# Minibinder design review: a DUF1877 family protein

The target is a DUF1877 family protein from Actinomycetes.

Target sequence: MTLRVHTVLFDQDREMTLLDDLAPGADFAGFESFRTTVWGSDAMRALGARYFPVLNGENMLTVLPEEVADFLHECATVEAHLAEIAPHTDPQHSHGWHVEEISGRLATIQAAAERALEVGGGVLIW

Starting binder sequence: MSEENKKLVEILEDLLEKLRRYKRQGVKQVYLDVKSYLDRIMDRVKREFPELAEIIKDYRKMDFEELEKFLEEFIEEIKSQ

Computed backbone of the complex, before any changes:
Amino acid sequence: MTLRVHTVLFDQDREMTLLDDLAPGADFAGFESFRTTVWGSDAMRALGARYFPVLNGENMLTVLPEEVADFLHECATVEAHLAEIAPHTDPQHSHGWHVEEISGRLATIQAAAERALEVGGGVLIW
Amino acid sequence: MSEENKKLVEILEDLLEKLRRYKRQGVKQVYLDVKSYLDRIMDRVKREFPELAEIIKDYRKMDFEELEKFLEEFIEEIKSQ
Repeated sequence: MTLRVHTVLFDQDREMTLLDDLAPGADFAGFESFRTTVWGSDAMRALGARYFPVLNGENMLTVLPEEVADFLHECATVEAHLAEIAPHTDPQHSHGWHVEEISGRLATIQAAAERALEVGGGVLIW
Repeated sequence: MSEENKKLVEILEDLLEKLRRYKRQGVKQVYLDVKSYLDRIMDRVKREFPELAEIIKDYRKMDFEELEKFLEEFIEEIKSQ
């Protein structure tokens, strides 16, 4: 199981419709382990992030249309501090490898959020 | 199994695990999210896998247990191809 990110629209009953094509890799928001090692890590919380830490454990993150601008600001903060967030203790991959991998996953999330802002929708990560 | 079928199985197995997880948590929204996601998957299946399209059931009328069973059976059918 992996984390997936989608741009979504909400109807008048707050029912969610996913807008994205399900092309392989276009929605990849990270490995399941990212819930604890990246998005929900102590380093992420230390930045004062409000949205990404929701993904710790088995939670889904829903970003409402009125929250998307704040979420994009948080994405920019995370991007500026990737070196502080990226794991150092993985014997199989360097810190730089983790920075690059996380950067790619964050770019996918940012793209979904930017689309959400354009269409007046939200973001789902699950 | 073909590479395209393996990718489809991976997407559907991932979705089934999510359905089970959020059912345990009592998250009612997960049924709508799963069905909305299946709409996108099944649109692709109808275009690219016409033989599989013939076995697509009306999952939008299903309850949770029926939906879980449908996903399990659909995945097994793909694996048997």

Every structure here is computed, and every binding outcome is a prediction from a modeled interface, not a measurement.

## 1. Y22→E + Y37→M

Binder Y22, on helix 1, hydrogen-bonds to target R35 and the E58 backbone and lies against E58, N59, M60 and W126. Binder Y37, on helix 2, contacts target H6 and L18.

Relative to the starting design, predicted binding deteriorates sharply, and the variant cannot be placed reliably. Losing both aromatic rings probably removes important packing, though their contributions cannot be separated.

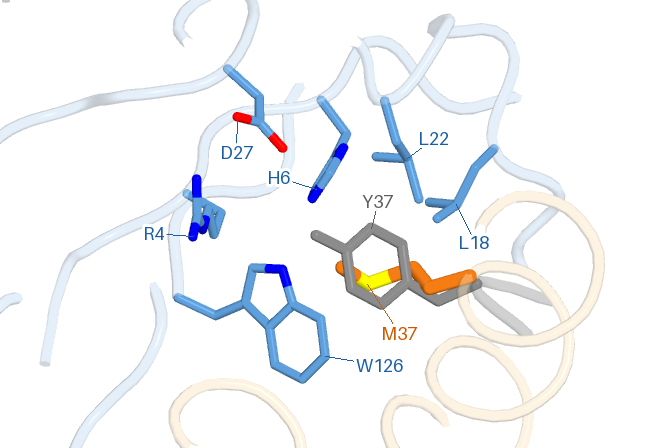
Y37→M near target H6, L18 and W126, with the old side chain gray, the new one orange and target residues blue. Dashes in these pictures mark polar contacts in a single prediction; a bond that most other predictions lack is treated as absent in the text.

## 2. D14→A + R21→W

On helix 1, binder D14 forms a salt bridge with target R4 and a hydrogen bond to the T2 backbone. Binder R21 pairs with target E32 and E58, and both residues touch target M1.

The substitutions greatly reduce predicted affinity, leaving no dependable binding geometry. Neither replacement can form a salt bridge, a plausible cause, but either mutation could be responsible.

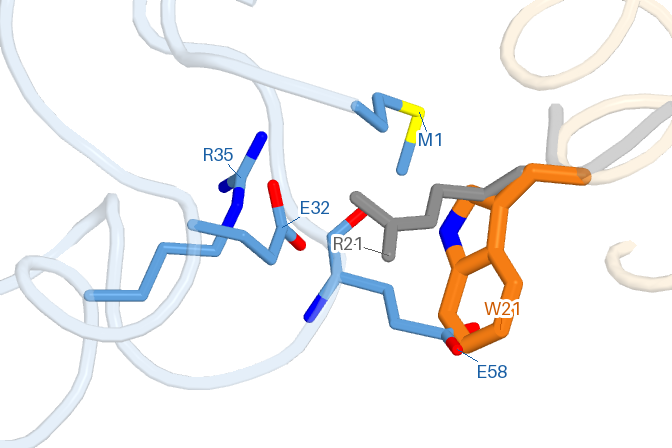
R21→W overlaid on the earlier pose, with target M1, E32, R35 and E58.

## 3. V30→A + D33→E

On helix 2, binder V30 grazes target W126, while binder D33 rests against it.

With these mutations, the modeled complex seems about as tightly bound, and neither is kept. A30 makes only marginal contact, while the longer E33 also reaches target M16 and L124. Binder Y22 loses its contacts with target R35 and N59 and its packing against E58, which may offset that gain.

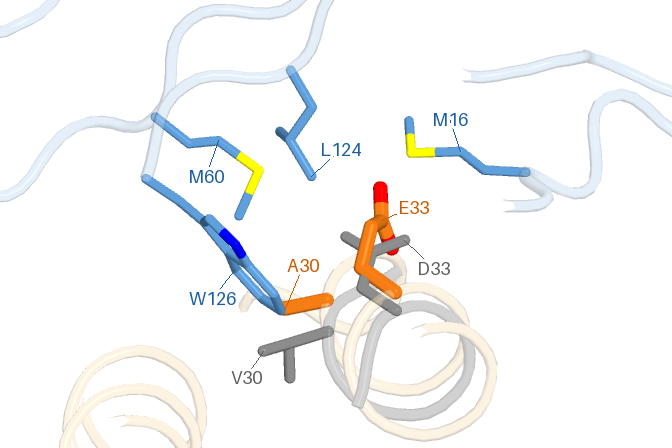
V30→A + D33→E beside target M16, M60, L124 and W126.

## 4. Y22→L + R24→K

Binder Y22 spans target R35, the E58–M60 loop and W126. Nearby on helix 1, binder R24 forms a salt bridge with target E58.

Under this pair, predicted affinity goes down steeply, and no reliable pose emerges. Lysine preserves the charge, whereas leucine lacks tyrosine's ring and hydroxyl. Suspicion therefore falls on position 22, although the mutation is not isolated.

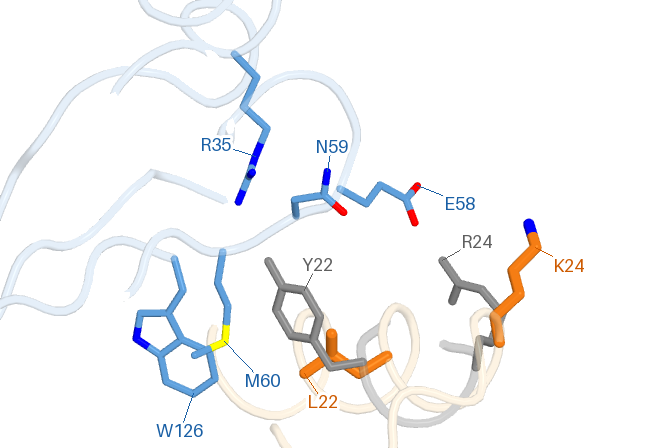
Y22→L + R24→K with target R35, E58, N59, M60 and W126.

## 5. Y37→D

The ring of binder Y37 lies against H6 and L18 on the target's strands.

Scoring this variant suggests much poorer binding, with its placement left uncertain. This single mutation shows that the position matters in the model: a short, charged side chain probably cannot cover the surface that tyrosine does.

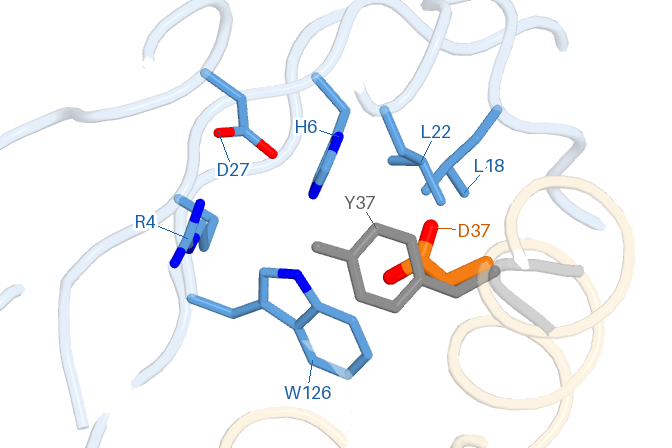
Y37→D overlaid on the earlier pose, near target H6, L18 and D27.

## 6. K18→F

Binder K18, on helix 1, touches target M1 and W126 and hydrogen-bonds to the backbones of T2 and W126, near the two ends of the target chain.

K18→F yields a far looser predicted binder with no trustworthy pose. Phenylalanine offers packing but cannot donate side-chain hydrogen bonds, which likely explains the loss.

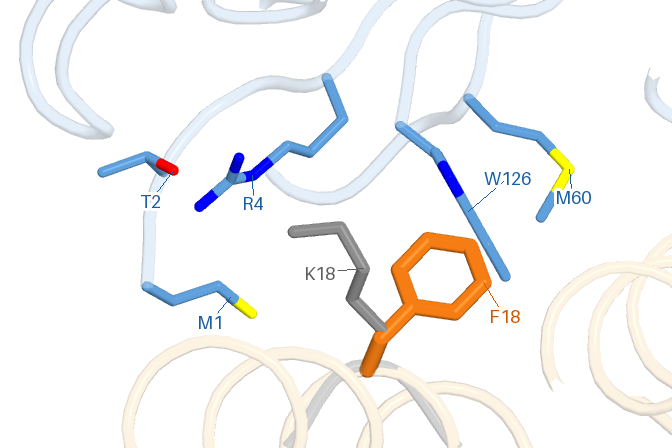
K18→F overlaid on the earlier pose, with target M1, T2, R4 and W126.

## 7. R21→K

Binder R21 bridges target E32 and E58, touches M1 and sits near the positively charged R35.

Against the best design so far, still the starting one, predicted binding deteriorates. K21 keeps the same partners, so its own contacts do not explain the drop. Elsewhere, binder V30 and R40 gain contacts, but binder Y22 loses its hold on target E58. Arginine's broader charged group may position this region better.

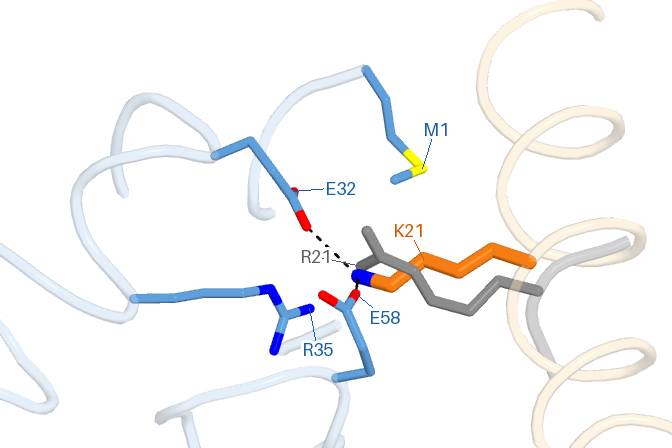
R21→K among target M1, E32, R35 and E58.

## 8. R40→Q

Binder R40, on helix 2, only brushes target L18 and D20.

The substitution is roughly neutral for predicted affinity and is not retained. Q40 contacts target L18 and hydrogen-bonds to the backbones of L18 and D20. Such bonds may gain little because they replace bonds to water.

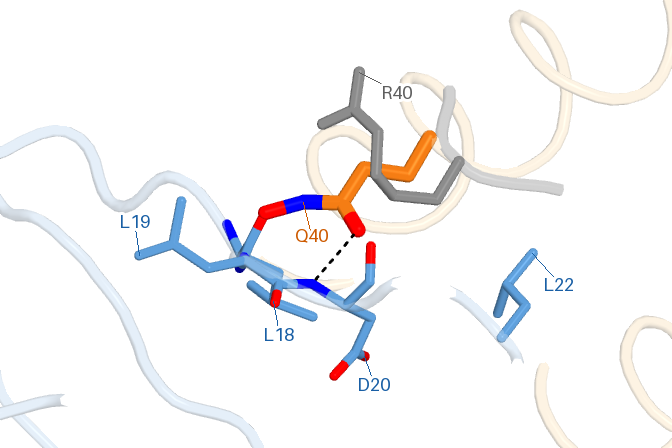
R40→Q beside target L18, L19, D20 and L22.

## 9. R21→Y + S36→M

Binder R21 pairs with target E32 and E58, while binder S36, on helix 2, hydrogen-bonds to the target L18 backbone.

With both mutations, the modeled complex seems far more loosely bound, and its arrangement is unresolved. The lost charge, the lost serine hydroxyl or methionine's added bulk could each contribute.

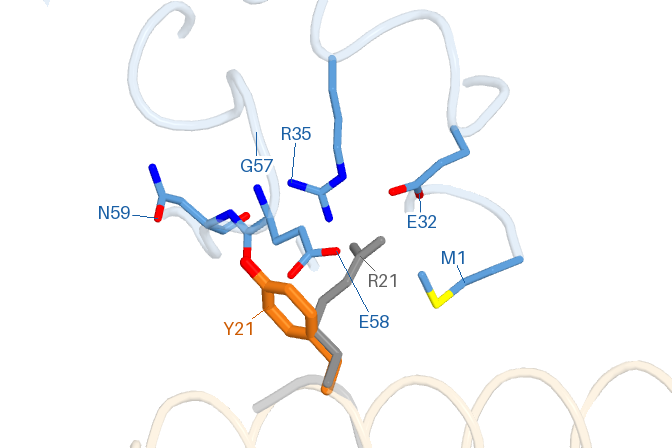
R21→Y overlaid on the earlier pose, near target E32, R35 and E58.

## 10. S36→D + Y37→F

Binder S36 hydrogen-bonds to the backbone of target L18, and neighboring Y37 covers target H6 and L18.

Under these changes, predicted affinity falls a long way, without a credible pose. Aspartate may be poorly suited to facing a backbone carbonyl, and phenylalanine lacks tyrosine's hydroxyl. Keeping a ring at 37 is not enough in this pairing, but F37 is not tested alone.

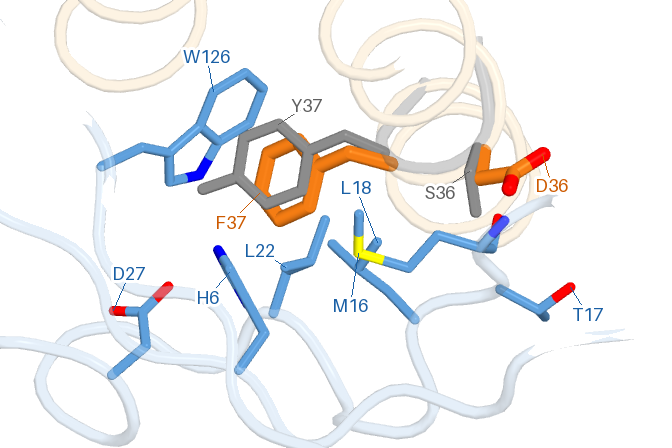
S36→D + Y37→F overlaid on the earlier pose, near target H6, T17, L18 and D27.

## 11. D33→I

Binder D33 holds a carboxylate against the ring of target W126.

Scoring D33→I suggests much better binding, and the variant becomes the best design so far. I33 contacts target M16, M60, L124 and W126, a hydrophobic patch. Glutamate reached much of this patch in variant 3 without a net benefit, so the gain probably comes from covering it with a nonpolar side chain instead of burying a charge.

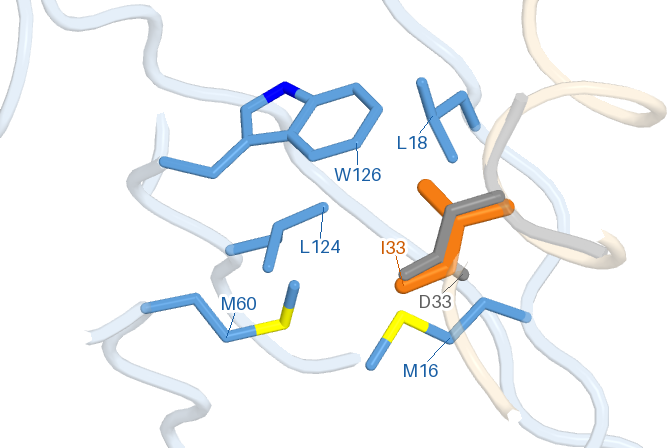
D33→I with target M16, L18, M60, L124 and W126.

## 12. R40→K

In the design carrying I33, binder R40 contacts target L18 and D20.

R40→K yields a binder predicted to be about equivalent, so arginine stays. K40 keeps the contact with target D20 and forms a salt bridge with D21, but leaves L18. The exchange appears roughly even.

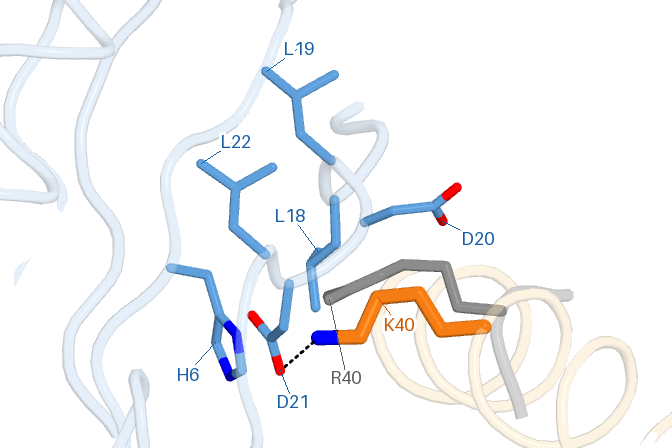
R40→K near target L18, D20 and D21.

## 13. K7→F + R44→Y

Binder K7, on helix 1, has only glancing contact with target P24, as does binder R44, on helix 2, with target L22.

Relative to the best design so far, predicted binding improves, and both mutations are carried forward. F7 lies along target L22, A23 and P24, and Y44 settles against L22, although binder I33 loses contact with target L124. Aromatic rings likely suit this nonpolar stretch of loop better than charged side chains, but the credit belongs to the pair.

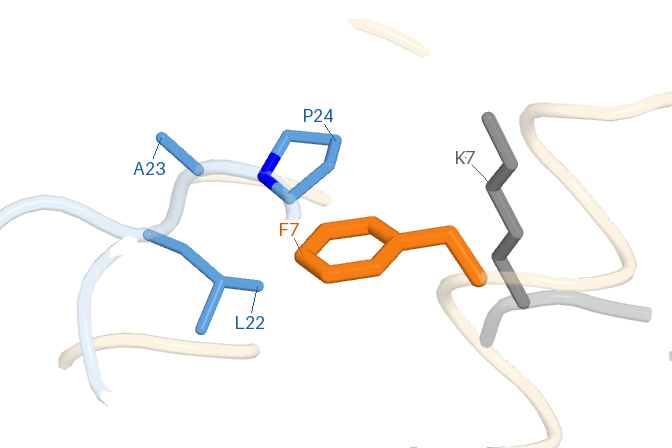
K7→F beside target L22, A23 and P24.

## 14. K18→R + V30→H

Binder K18 hydrogen-bonds to the backbones of target T2 and W126, and binder V30 now contacts target M60.

The substitutions reduce predicted affinity and are dropped. H30 still touches target M60. R18 keeps the backbone bonds but presses against target R4 and lies near R35, both positively charged. Despite some gains along helix 2, binder L15 loses target W126, and binder Y22 and Q25 lose contacts with target E58. Charge crowding is a plausible cause, though H30 may contribute.

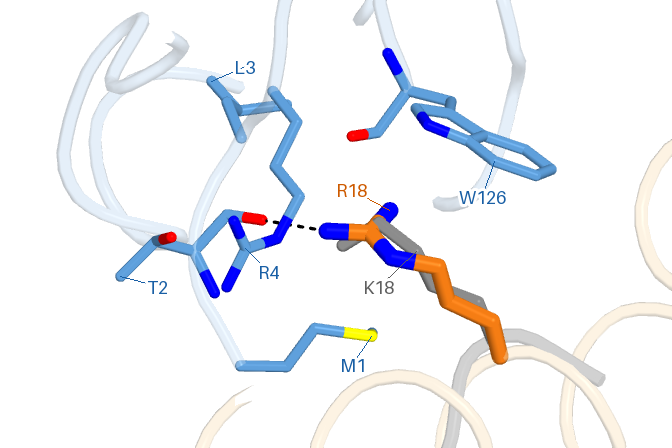
K18→R with target M1, T2, R4 and W126.

## 15. I11→V + L32→G

Binder I11, on helix 1, skims target R4 and L22. Binder L32, on helix 2, rests against target E15.

With these smaller residues, the modeled complex seems more tightly bound, and the variant becomes the best design so far. V11 sits against target L22, while G32 hardly reaches E15. Binder I33 regains target L124, and binder Y37 adds contact with target R4. Less bulk may let the helices seat better, though neither mutation is tested alone.

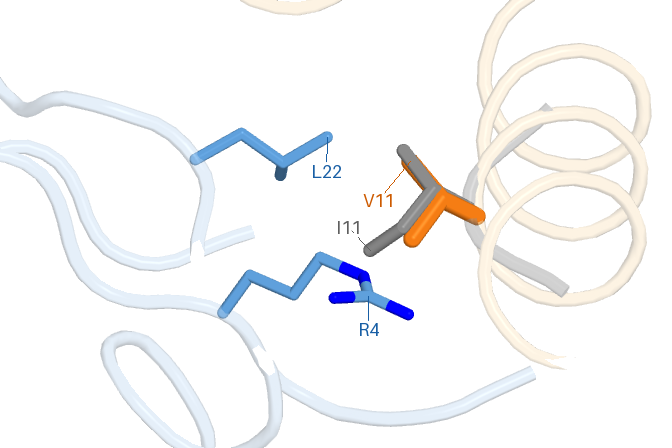
I11→V near target R4 and L22.

## 16. V27→N + K35→L

Neither binder V27, in a loop, nor binder K35, on helix 2, touches the target consistently.

Under this pair, predicted affinity holds about steady, and neither is adopted. N27 just reaches target M60, and L35 makes no lasting contact. Binder Y22 and Q25 lose hydrogen bonds to target E58, apparently at little net cost.

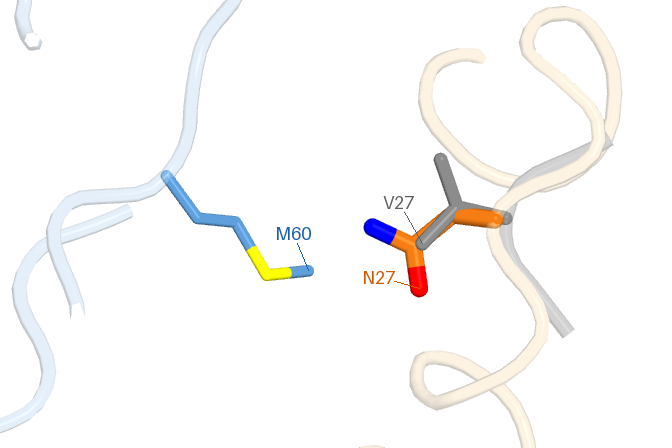
V27→N near target M60.

## 17. R40→K

In the best design so far, binder R40 touches target L18 and now forms a salt bridge with D21.

Scoring the lysine variant suggests essentially unchanged binding, and R40 remains. K40 preserves the salt bridge and trades target L18 for L19 and D20, hydrogen-bonding to the L19 backbone. This loop seems to accommodate either basic residue.

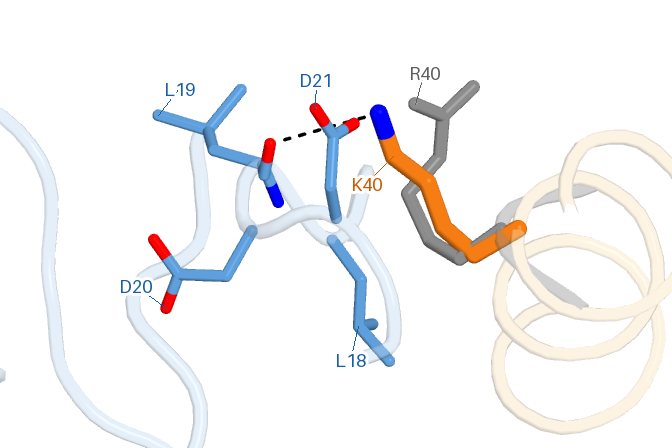
R40→K beside target L18, L19, D20 and D21.

## 18. R40→K + I78→V

Binder R40 meets target L18 and D21, while binder I78, on helix 4, has no stable target contact.

The pair yields a binder predicted to match the best design so far, and it is not kept. K40 repeats its contacts from variant 17, and V78 stays off the interface, consistent with its adding no apparent effect.

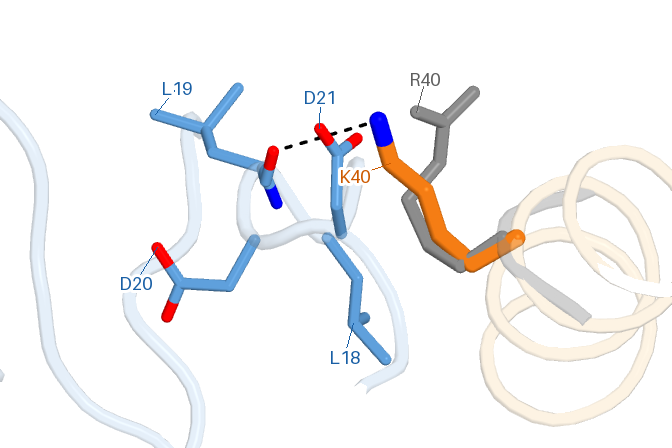
R40→K with target L18, L19, D20 and D21.

## 19. K18→F + R47→Y

Binder K18 touches target M1 and W126 and bonds to the T2 and W126 backbones. Binder R47, on helix 2, grazes target L22.

Compared with the best design so far, predicted binding deteriorates greatly, and both mutations are discarded. F18 contacts target M60 and W126 but loses M1 and the backbone bonds. Y47 has no persistent contact, and binder R40 loses its salt bridge to target D21. Given variant 6, F18 is the likely main cause.

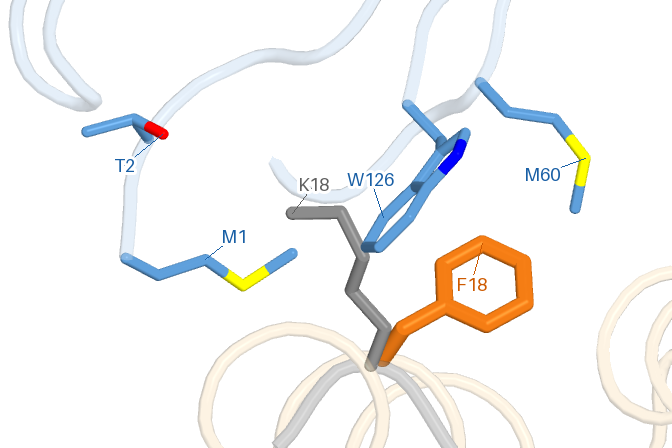
K18→F with target M1, T2, M60 and W126.

## The resulting design

The best design overall is variant 15, carrying K7→F + I11→V + L32→G + D33→I + R44→Y. It is predicted to bind far better than the starting design, with a confidently modeled interface.

Final binder sequence: MSEENKFLVEVLEDLLEKLRRYKRQGVKQVYGIVKSYLDRIMDYVKREFPELAEIIKDYRKMDFEELEKFLEEFIEEIKSQ

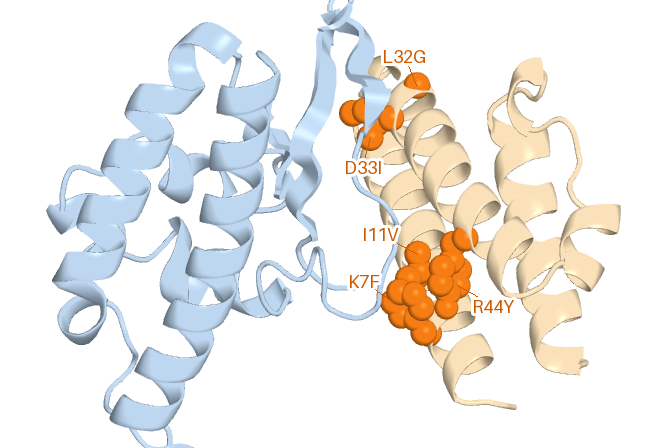
The final complex, with the target pale blue, the binder pale orange and side chains that differ from the start shown as orange spheres.

## What the predictions favor

The clearest gain comes from a nonpolar side chain, isoleucine, at binder position 33, covering target M16, M60, L124 and W126. Binder L15, Y22 and V34 also surround target W126. Aromatic residues at binder 7 and 44 are favored together against the target's L22–P24 loop, as are smaller residues at binder 11 and 32.

The polar contacts appear more exacting. The predictions favor lysine at binder 18 for the target T2 and W126 backbones, and arginine at 21 for target E32 and E58. Tyrosine is worth keeping at binder 22, against target E58 and M60, and at 37, where it covers target R4, H6, L18 and L22 and hydrogen-bonds to D27. Binder D14, paired with target R4, and S36, bonded to the target L18 backbone, are also prudent to keep, although they, like Y22, are changed only in combination.

The mutations to avoid are phenylalanine at binder 18, lysine at 21 and aspartate at 37, each of which lowers predicted binding alone. Aromatics at 21 and arginine at 18 are suspect from paired changes. Binder 40 tolerates arginine, lysine or glutamine, and the changes tried at 27, 35 and 78 offer no predicted gain.